The target is thioredoxin.

Target sequence: MADSVKEFTDANWKSEVLDSTTPVIVDFWAPWCGPCRMLAPTIEKLAAEFGDKVKVGKLNTDENTDTPGGLRISAIPTVLVFHGGKEVDRLVGVNPLNKFKDALEKLGVEA

Starting binder: GKSLEELQERYVKVMEKNGVEYQRYFFPFKMAVKRKKGIEEVIKKLEEALKEMKDEEARELFEAMIEFLRAQ

Predicted starting complex, target first:
């Protein structure tokens, strides 16, 4: 359960996200953010449905500020999609599961 | 610090009462504090929000956030 949603940090960003061989979904969040908690079940379901086809994780912006600063994250929750070391999609706010699935379908990834 | 934690608790309460319209301000505020960057831009955003804000508790919070930023 927790194993399917990874923890991304400033320290592991390069190896876990930029160097990933699969597309990566990153949920930028913080503990005080109510809407972030509302989105969490959707992110967990996304991870469960796609398995090894997509790396899904989250980054706590209270504890990691360099990565969201460099990516110009201006609101949370924000979900980024990475492929081949580059940001290919950005979904701001609370979005339903199908929005994330649509983003992955653009990359040729299906559950 | 301690006062940042207090402001965060107040923010959560304001959000629970007033909905999503305020959520877009606390993240930039916290990032500006933690990164020591973009402070004047966030102050400006908070001052603009105050012009239209009616809820007294939210107004007091935003004023406290501005004072906190100015002390940085």
């Amino acid at each position: 359960m927790a194993d399917s949603v990874k923890e991304f940090t400033d320290a592991n960003w390069k190896s876990e996200v930029l160097d990933s061989t699969t597309p990566v979904i990153v949920d930028f969040w913080a503990p005080w953010c109510g809407p972030c908690r509302m989105l969490a079940p959707t992110i967990e379901k996304l991870a469960a449905e796609f398995g090894d086809k997509v790396k899904v994780g989250k980054l706590n912006t209270d504890e990691n500020t360099d990565t969201p600063g460099g990516l110009r994250i201006s609101a949370i929750p924000t979900v980024l999609v990475f492929h081949g070391g580059k940001e290919v999609d950005r979904l701001v706010g609370v979005n339903p599961l199908n929005k994330f699935k649509d983003a992955l379908e653009k990359l040729g990834v299906e559950a | 610090g301690k006062s940042l934690e207090e402001l965060q608790e107040r923010y959560v309460k304001v959000m629970e009462k007033n909905g999503v319209e305020y959520q877009r301000y606390f993240f930039p505020f916290k990032m500006a504090v933690k990164r020591k960057k973009g402070i004047e831009e966030v102050i400006k955003k908070l001052e603009e929000a105050l012009k239209e804000m009616k809820d007294e508790e939210a107004r007091e919070l935003f004023e406290a956030m501005i004072e906190f930023l100015r002390a940085q």

All structures and outcomes here are computational predictions for the binding interface, not measurements.

The first variant is K34Y+R35Q, in the binder's second helix. K34 hydrogen-bonds to the backbone of target D62 and rests on target T65, while R35 hydrogen-bonds to the T65 backbone and lies against target T65 and G69. Introduced into the starting design, our first baseline, the pair produces a large loss in predicted binding. No reliable pose emerges. Losing the backbone hydrogen bonds is a plausible cause, but neither substitution can be blamed individually.

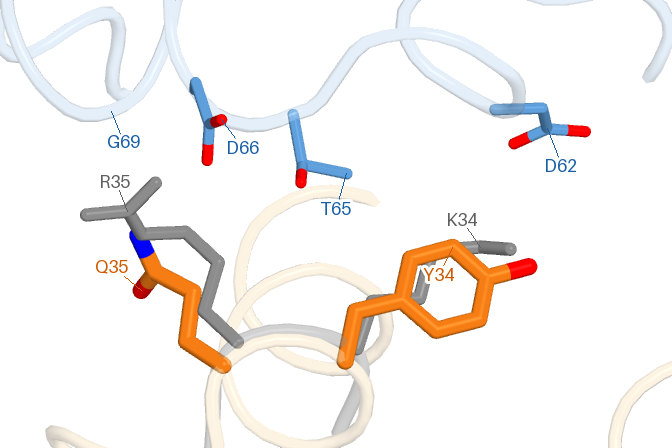
K34Y+R35Q laid onto the earlier design's pose near target D62, T65, D66 and G69, with old side chains gray, new ones orange and target residues blue. Each close-up shows one of several predicted models, with close polar atoms joined by dashes; only those that persist from model to model count as bonds in the text.

Q8W replaces a glutamine in the binder's first helix that sits against target W32. The change sharply decreases predicted affinity. The binding geometry becomes uncertain, so I can only suggest that a bulky indole is hard to fit beside the target's own tryptophan.

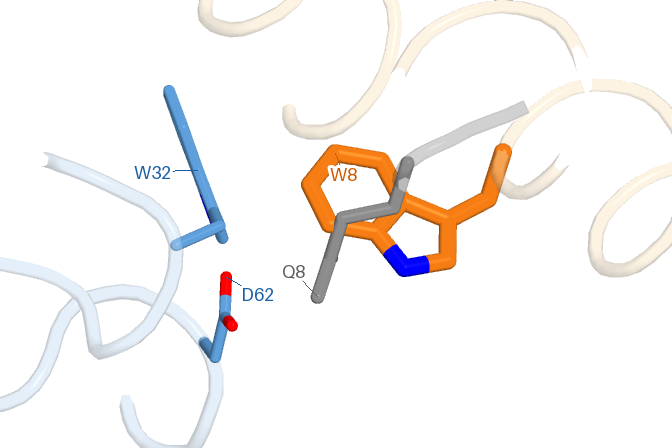
Q8W beside target W32 and D62.

Q23W+F26I alters helix 2, where Q23 grazes target P35 and F26 leans on target W32. Against the baseline, this variant loses heavily on predicted affinity. W23 reaches target W32, C33 and P35, and I26 still meets W32, but binder F27 loses its contact with that tryptophan. The added contacts may come at the expense of the aromatic packing around W32, and either substitution could be responsible.

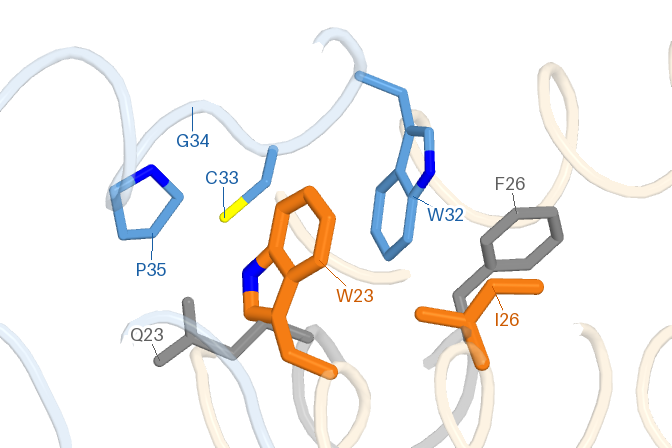
Q23W+F26I with target W32, C33, G34 and P35.

Next is M31R, at a helix 2 methionine that nestles against target T65 and P68. Introduced into the baseline, it produces a large loss in predicted binding. There is no dependable pose to inspect. Methionine is flexible and nonpolar, a good match for a proline ring, and burying a charged guanidinium in its place is probably costly.

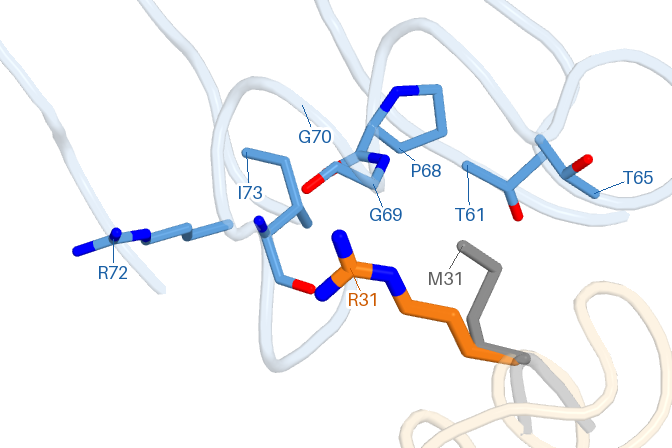
M31R laid onto the earlier design's pose, with target T61, T65, P68, G69, G70, R72 and I73.

F26Y+F27Y adds a hydroxyl to each of two neighbouring rings in helix 2. Both phenylalanines touch target W32, and F27 also contacts target T61, I73, S74, A75 and I76. The change decreases the binder's predicted affinity. Both tyrosines keep those partners, and Y27 even adds a hydrogen bond to the backbone of target I73, so the contacts don't explain the loss. One possibility is the cost of stripping water from a hydroxyl.

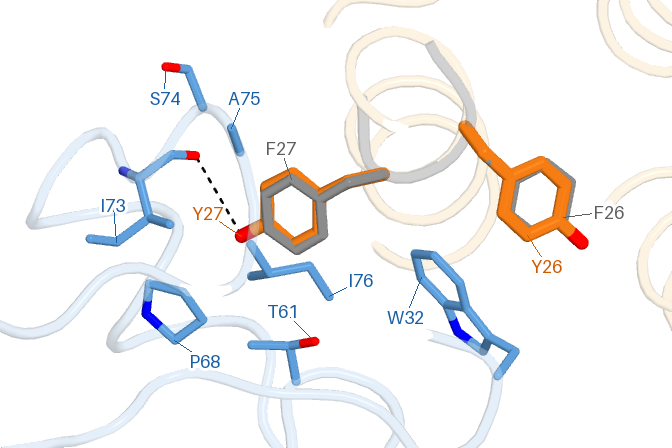
F26Y+F27Y among target W32, T61, P68 and I73 through I76.

M31F+K34R changes both the methionine on target T65 and P68 and the lysine that contacts target T65 and the D62 backbone. Against the baseline, it loses on predicted affinity by a wide margin. The binder cannot be placed with confidence. A rigid ring and a broader cationic tip may fit this surface poorly, though their effects cannot be separated.

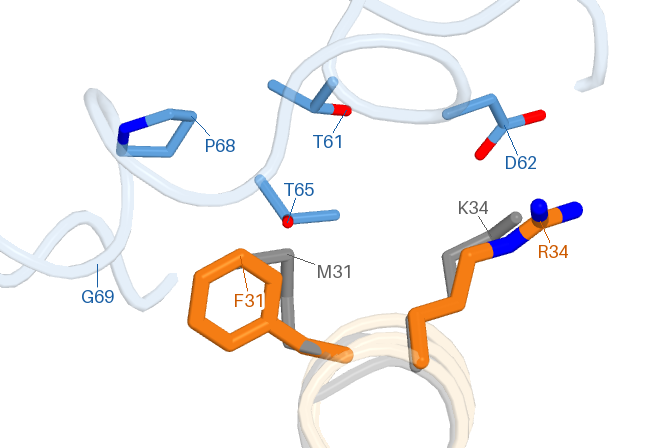
M31F+K34R near target T61, D62, T65, P68 and G69.

R35K keeps the positive charge of the arginine that lies across target T65 and G69 and bonds to the T65 backbone. Introduced into the baseline, it produces a loss in predicted binding. K35 still touches T65 and forms a salt bridge with target D66, but the backbone bond and G69 contact disappear, and binder M31 comes off target P68. Apparently the new ion pair does not make up for the poorer fit along this target helix.

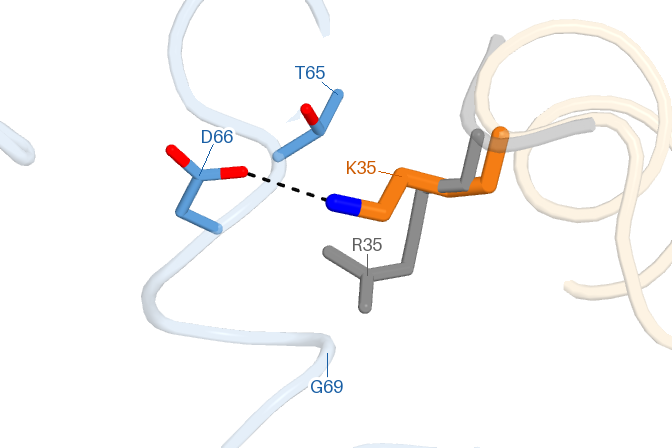
R35K with target T65, D66 and G69.

M15E puts an acid in helix 1, where the methionine has no consistent contact with the target. The change increases predicted affinity, and this variant becomes the baseline. E15 only brushes target W32, G34 and P35, which is too little to explain the gain. A carboxylate could be attracted to backbone NH groups where the target helix begins around G34, but that is an inference.

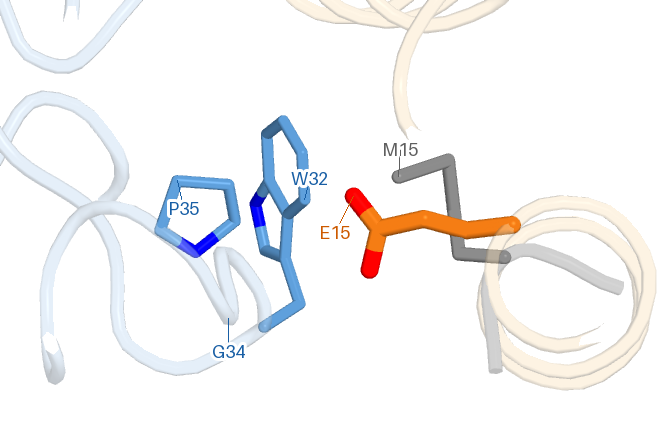
M15E near target W32, G34 and P35.

N18Y+P28L combines a helix 1 position that has no stable target contact with a helix 2 proline that skims target S74. Against the baseline, it wins on predicted affinity, and both substitutions are carried forward alongside M15E. L28 now sits against S74, while Y18 still finds no lasting partner on the target. Leucine offers more packing surface and restores the backbone NH that proline lacks, which may steady the helix. Since neither substitution appears alone, Y18 could contribute too.

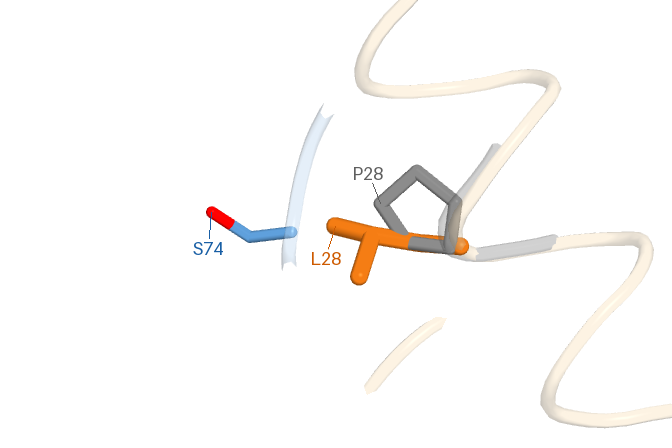
P28L beside target S74.

Now F27Y comes by itself, at the ring surrounded by target W32, T61 and I73 through I76. Introduced into the baseline, it produces essentially no net change in predicted binding, so F27 stays. The tyrosine again bonds to the backbone of target I73, but here it loses target A75. The bond may only just repay the cost of burying the hydroxyl. This hints that F26Y was the liability in the earlier pair, although the baseline has changed since.

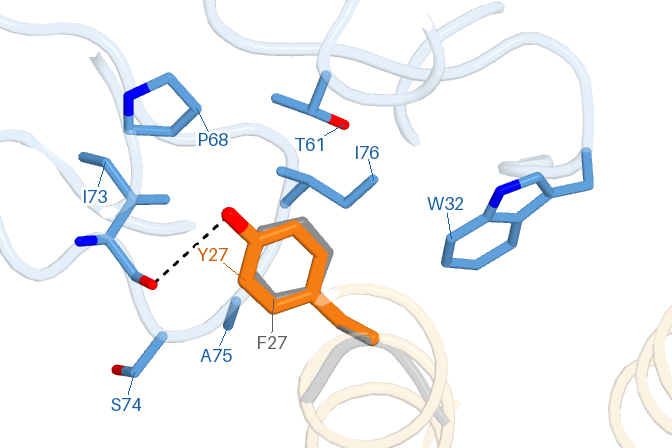
F27Y among target W32, T61, P68 and I73 through I76.

Q23T shortens a helix 2 glutamine that, in the current baseline, contacts target W32 and I76 and hydrogen-bonds to the I76 backbone. The change increases predicted affinity and joins the baseline. T23 makes only glancing contact with target W32, C33, P35 and I76, while binder R24 now settles on target A75. Removing the long polar side chain may let this part of the helix seat better. Notice that a design can give up a hydrogen bond and still improve.

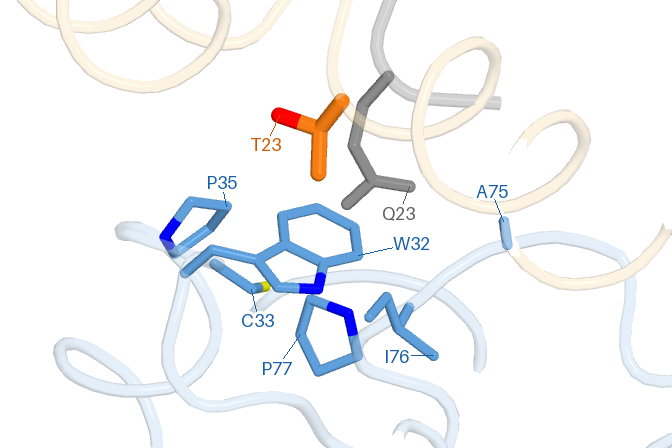
Q23T with target W32, C33, P35, A75, I76 and P77.

Q8L swaps the helix 1 glutamine on target W32 for a nonpolar residue of similar size. Against the baseline, it loses on predicted affinity. L8 still touches W32, so the contacts offer no clear explanation. Taken with Q8W, this suggests that a slim, polar side chain suits the spot better than a hydrophobic one.

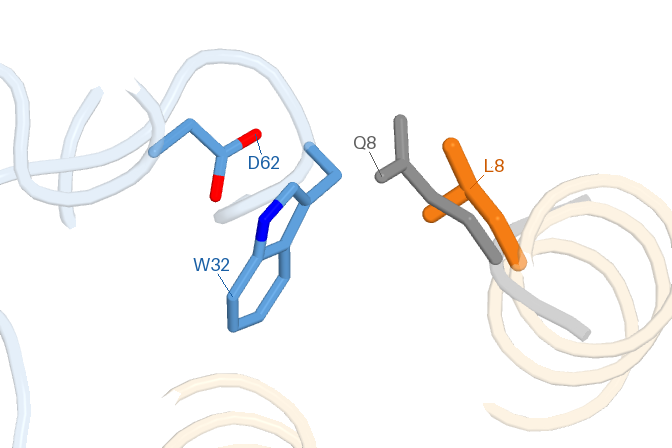
Q8L beside target W32 and D62.

R35M removes the charge from the residue that covers target T65 and G69 and bonds to the T65 backbone. Introduced into the baseline, it leaves predicted binding about the same, and R35 is retained. M35 keeps both packing partners without the hydrogen bond. What seems to matter is a long side chain lying over G69, which arginine and methionine both provide and lysine, in its modelled pose, does not.

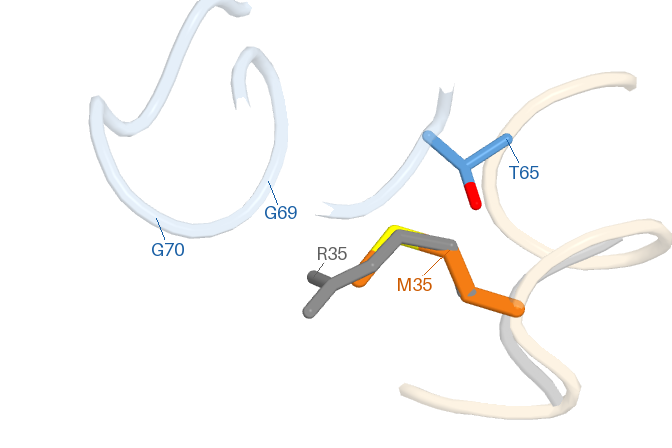
R35M with target T65, G69 and G70.

F26T replaces the helix 2 ring on target W32 with a small, beta-branched residue. The change greatly decreases predicted affinity. T26 still reaches W32 and binder T23 gains contact with it, but binder Y11, in helix 1, loses its hold on that tryptophan. F26 probably helps organize the whole cluster around W32, so merely touching the target from this position is not enough.

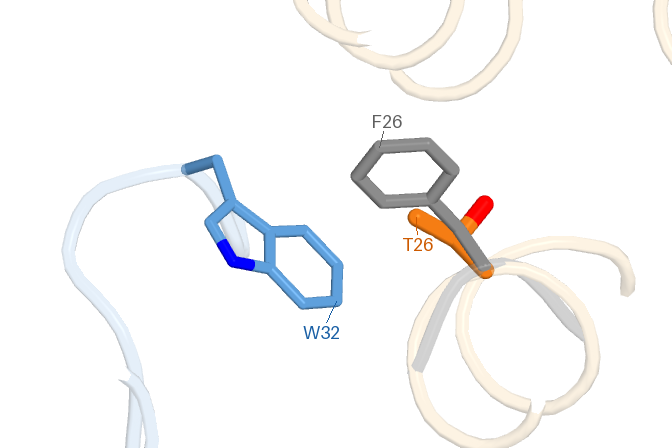
F26T beside target W32.

F26L+K30H changes two helix 2 residues that flank target W32, with K30 also forming a salt bridge to target D62. Against the baseline, this variant loses badly on predicted affinity. L26 stays on W32, but H30 scarcely reaches W32 or D62, and binder K34 loses its bond to the D62 backbone. Histidine is shorter than lysine and mostly neutral, so it is probably a poor stand-in, though removing the F26 ring may account for much of the loss.

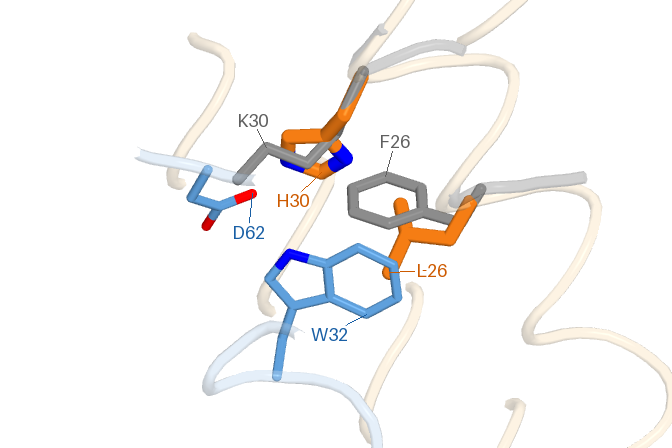
F26L+K30H with target W32 and D62.

V20G removes a side chain in the binder's loop that rests on target P35. Introduced into the baseline, it produces no appreciable change in predicted binding, so V20 remains. G20 hardly meets P35, while binder T23 picks up target C33. The new contact may offset the old one, or the valine may simply contribute little.

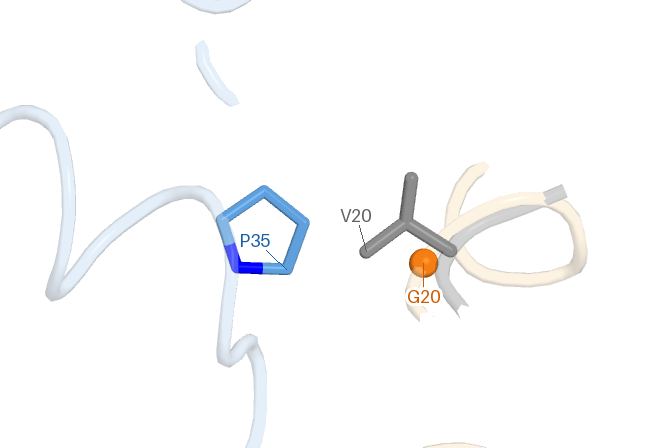
V20G beside target P35.

T23L enlarges the threonine that lightly touches target W32, C33, P35 and I76. The change does not noticeably alter predicted affinity, and T23 is kept. L23 makes fuller contact with W32, P35 and I76, but binder R24 leaves target A75 and binder R35 loses its bond to the backbone of target T65. It looks like a trade of closer local packing for contacts elsewhere along the helix.

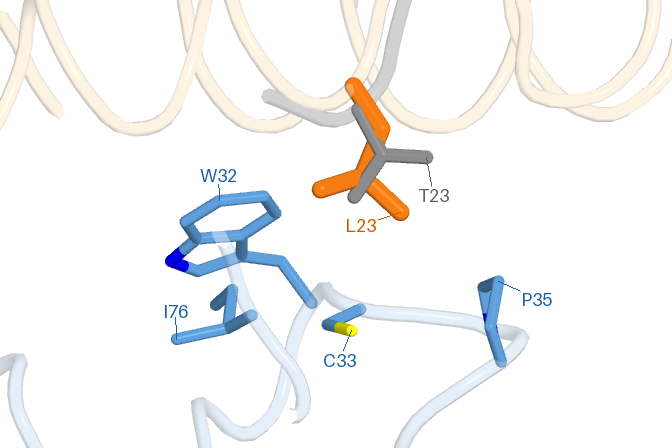
T23L with target W32, C33, P35 and I76.

L28T+R35E changes the leucine on target S74 and the arginine that spans target T65 and G69 and bonds to the T65 backbone. Against the baseline, the pair loses on predicted affinity. T28 keeps the S74 contact, whereas E35 only grazes T65 and G69. That fits the idea that position 35 needs to cover this patch, and nearby target D66 might repel a glutamate. Threonine is also a weaker helix former than leucine, so either substitution could be at fault.

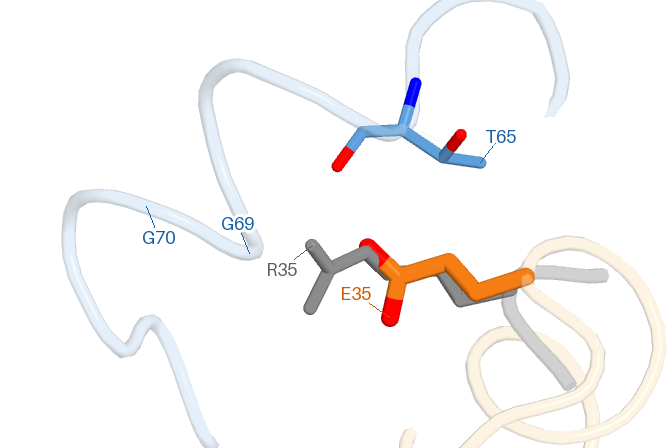
R35E near target T65, G69 and G70.

The best design overall is M15E+N18Y+Q23T+P28L, which is predicted to bind far better than the start and has a confidently modelled interface.

Final binder: GKSLEELQERYVKVEEKYGVEYTRYFFLFKMAVKRKKGIEEVIKKLEEALKEMKDEEARELFEAMIEFLRAQ

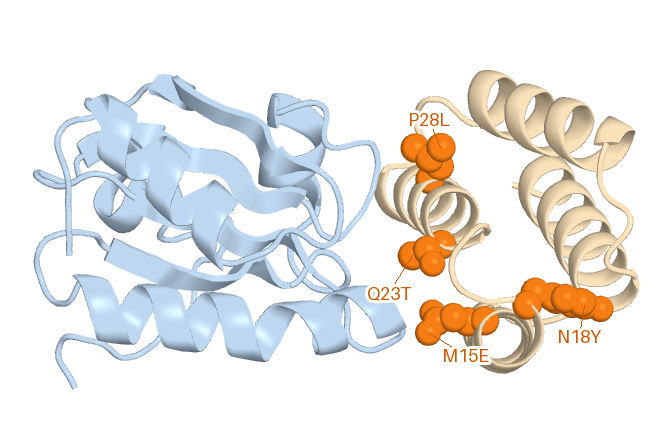
The whole final complex, with the target pale blue, the binder pale orange and the side chains that differ from the start as orange spheres.

For this target, the predictions favor a binder that surrounds target W32 with Q8, Y11, F26, F27 and K30. Keep the slim, polar glutamine at 8 and phenylalanine at 26, where every variant carrying a replacement fares worse, although only F26T isolates the position. Position 27 lays an aromatic ring against the target's I73 to I76 loop and tolerates tyrosine. Toward target D62 through G69, long, flexible side chains are favored: lysines at 30 and 34 for the D62 side chain and backbone, methionine at 31 against T65 and P68, and arginine or methionine at 35 over G69. The evidence for the two lysines comes only from paired substitutions.

The predicted gains lie around that core. They come from glutamate at 15, which hydrogen-bonds to the backbone of target G34 in the final model, from threonine at 23, where leucine does about as well, and from leucine at 28 against target S74, introduced together with Y18. The predictions argue against hydrophobic replacements at 8, a small residue at 26, arginine at 31 and lysine at 35, and against giving up established packing just to gain a new contact.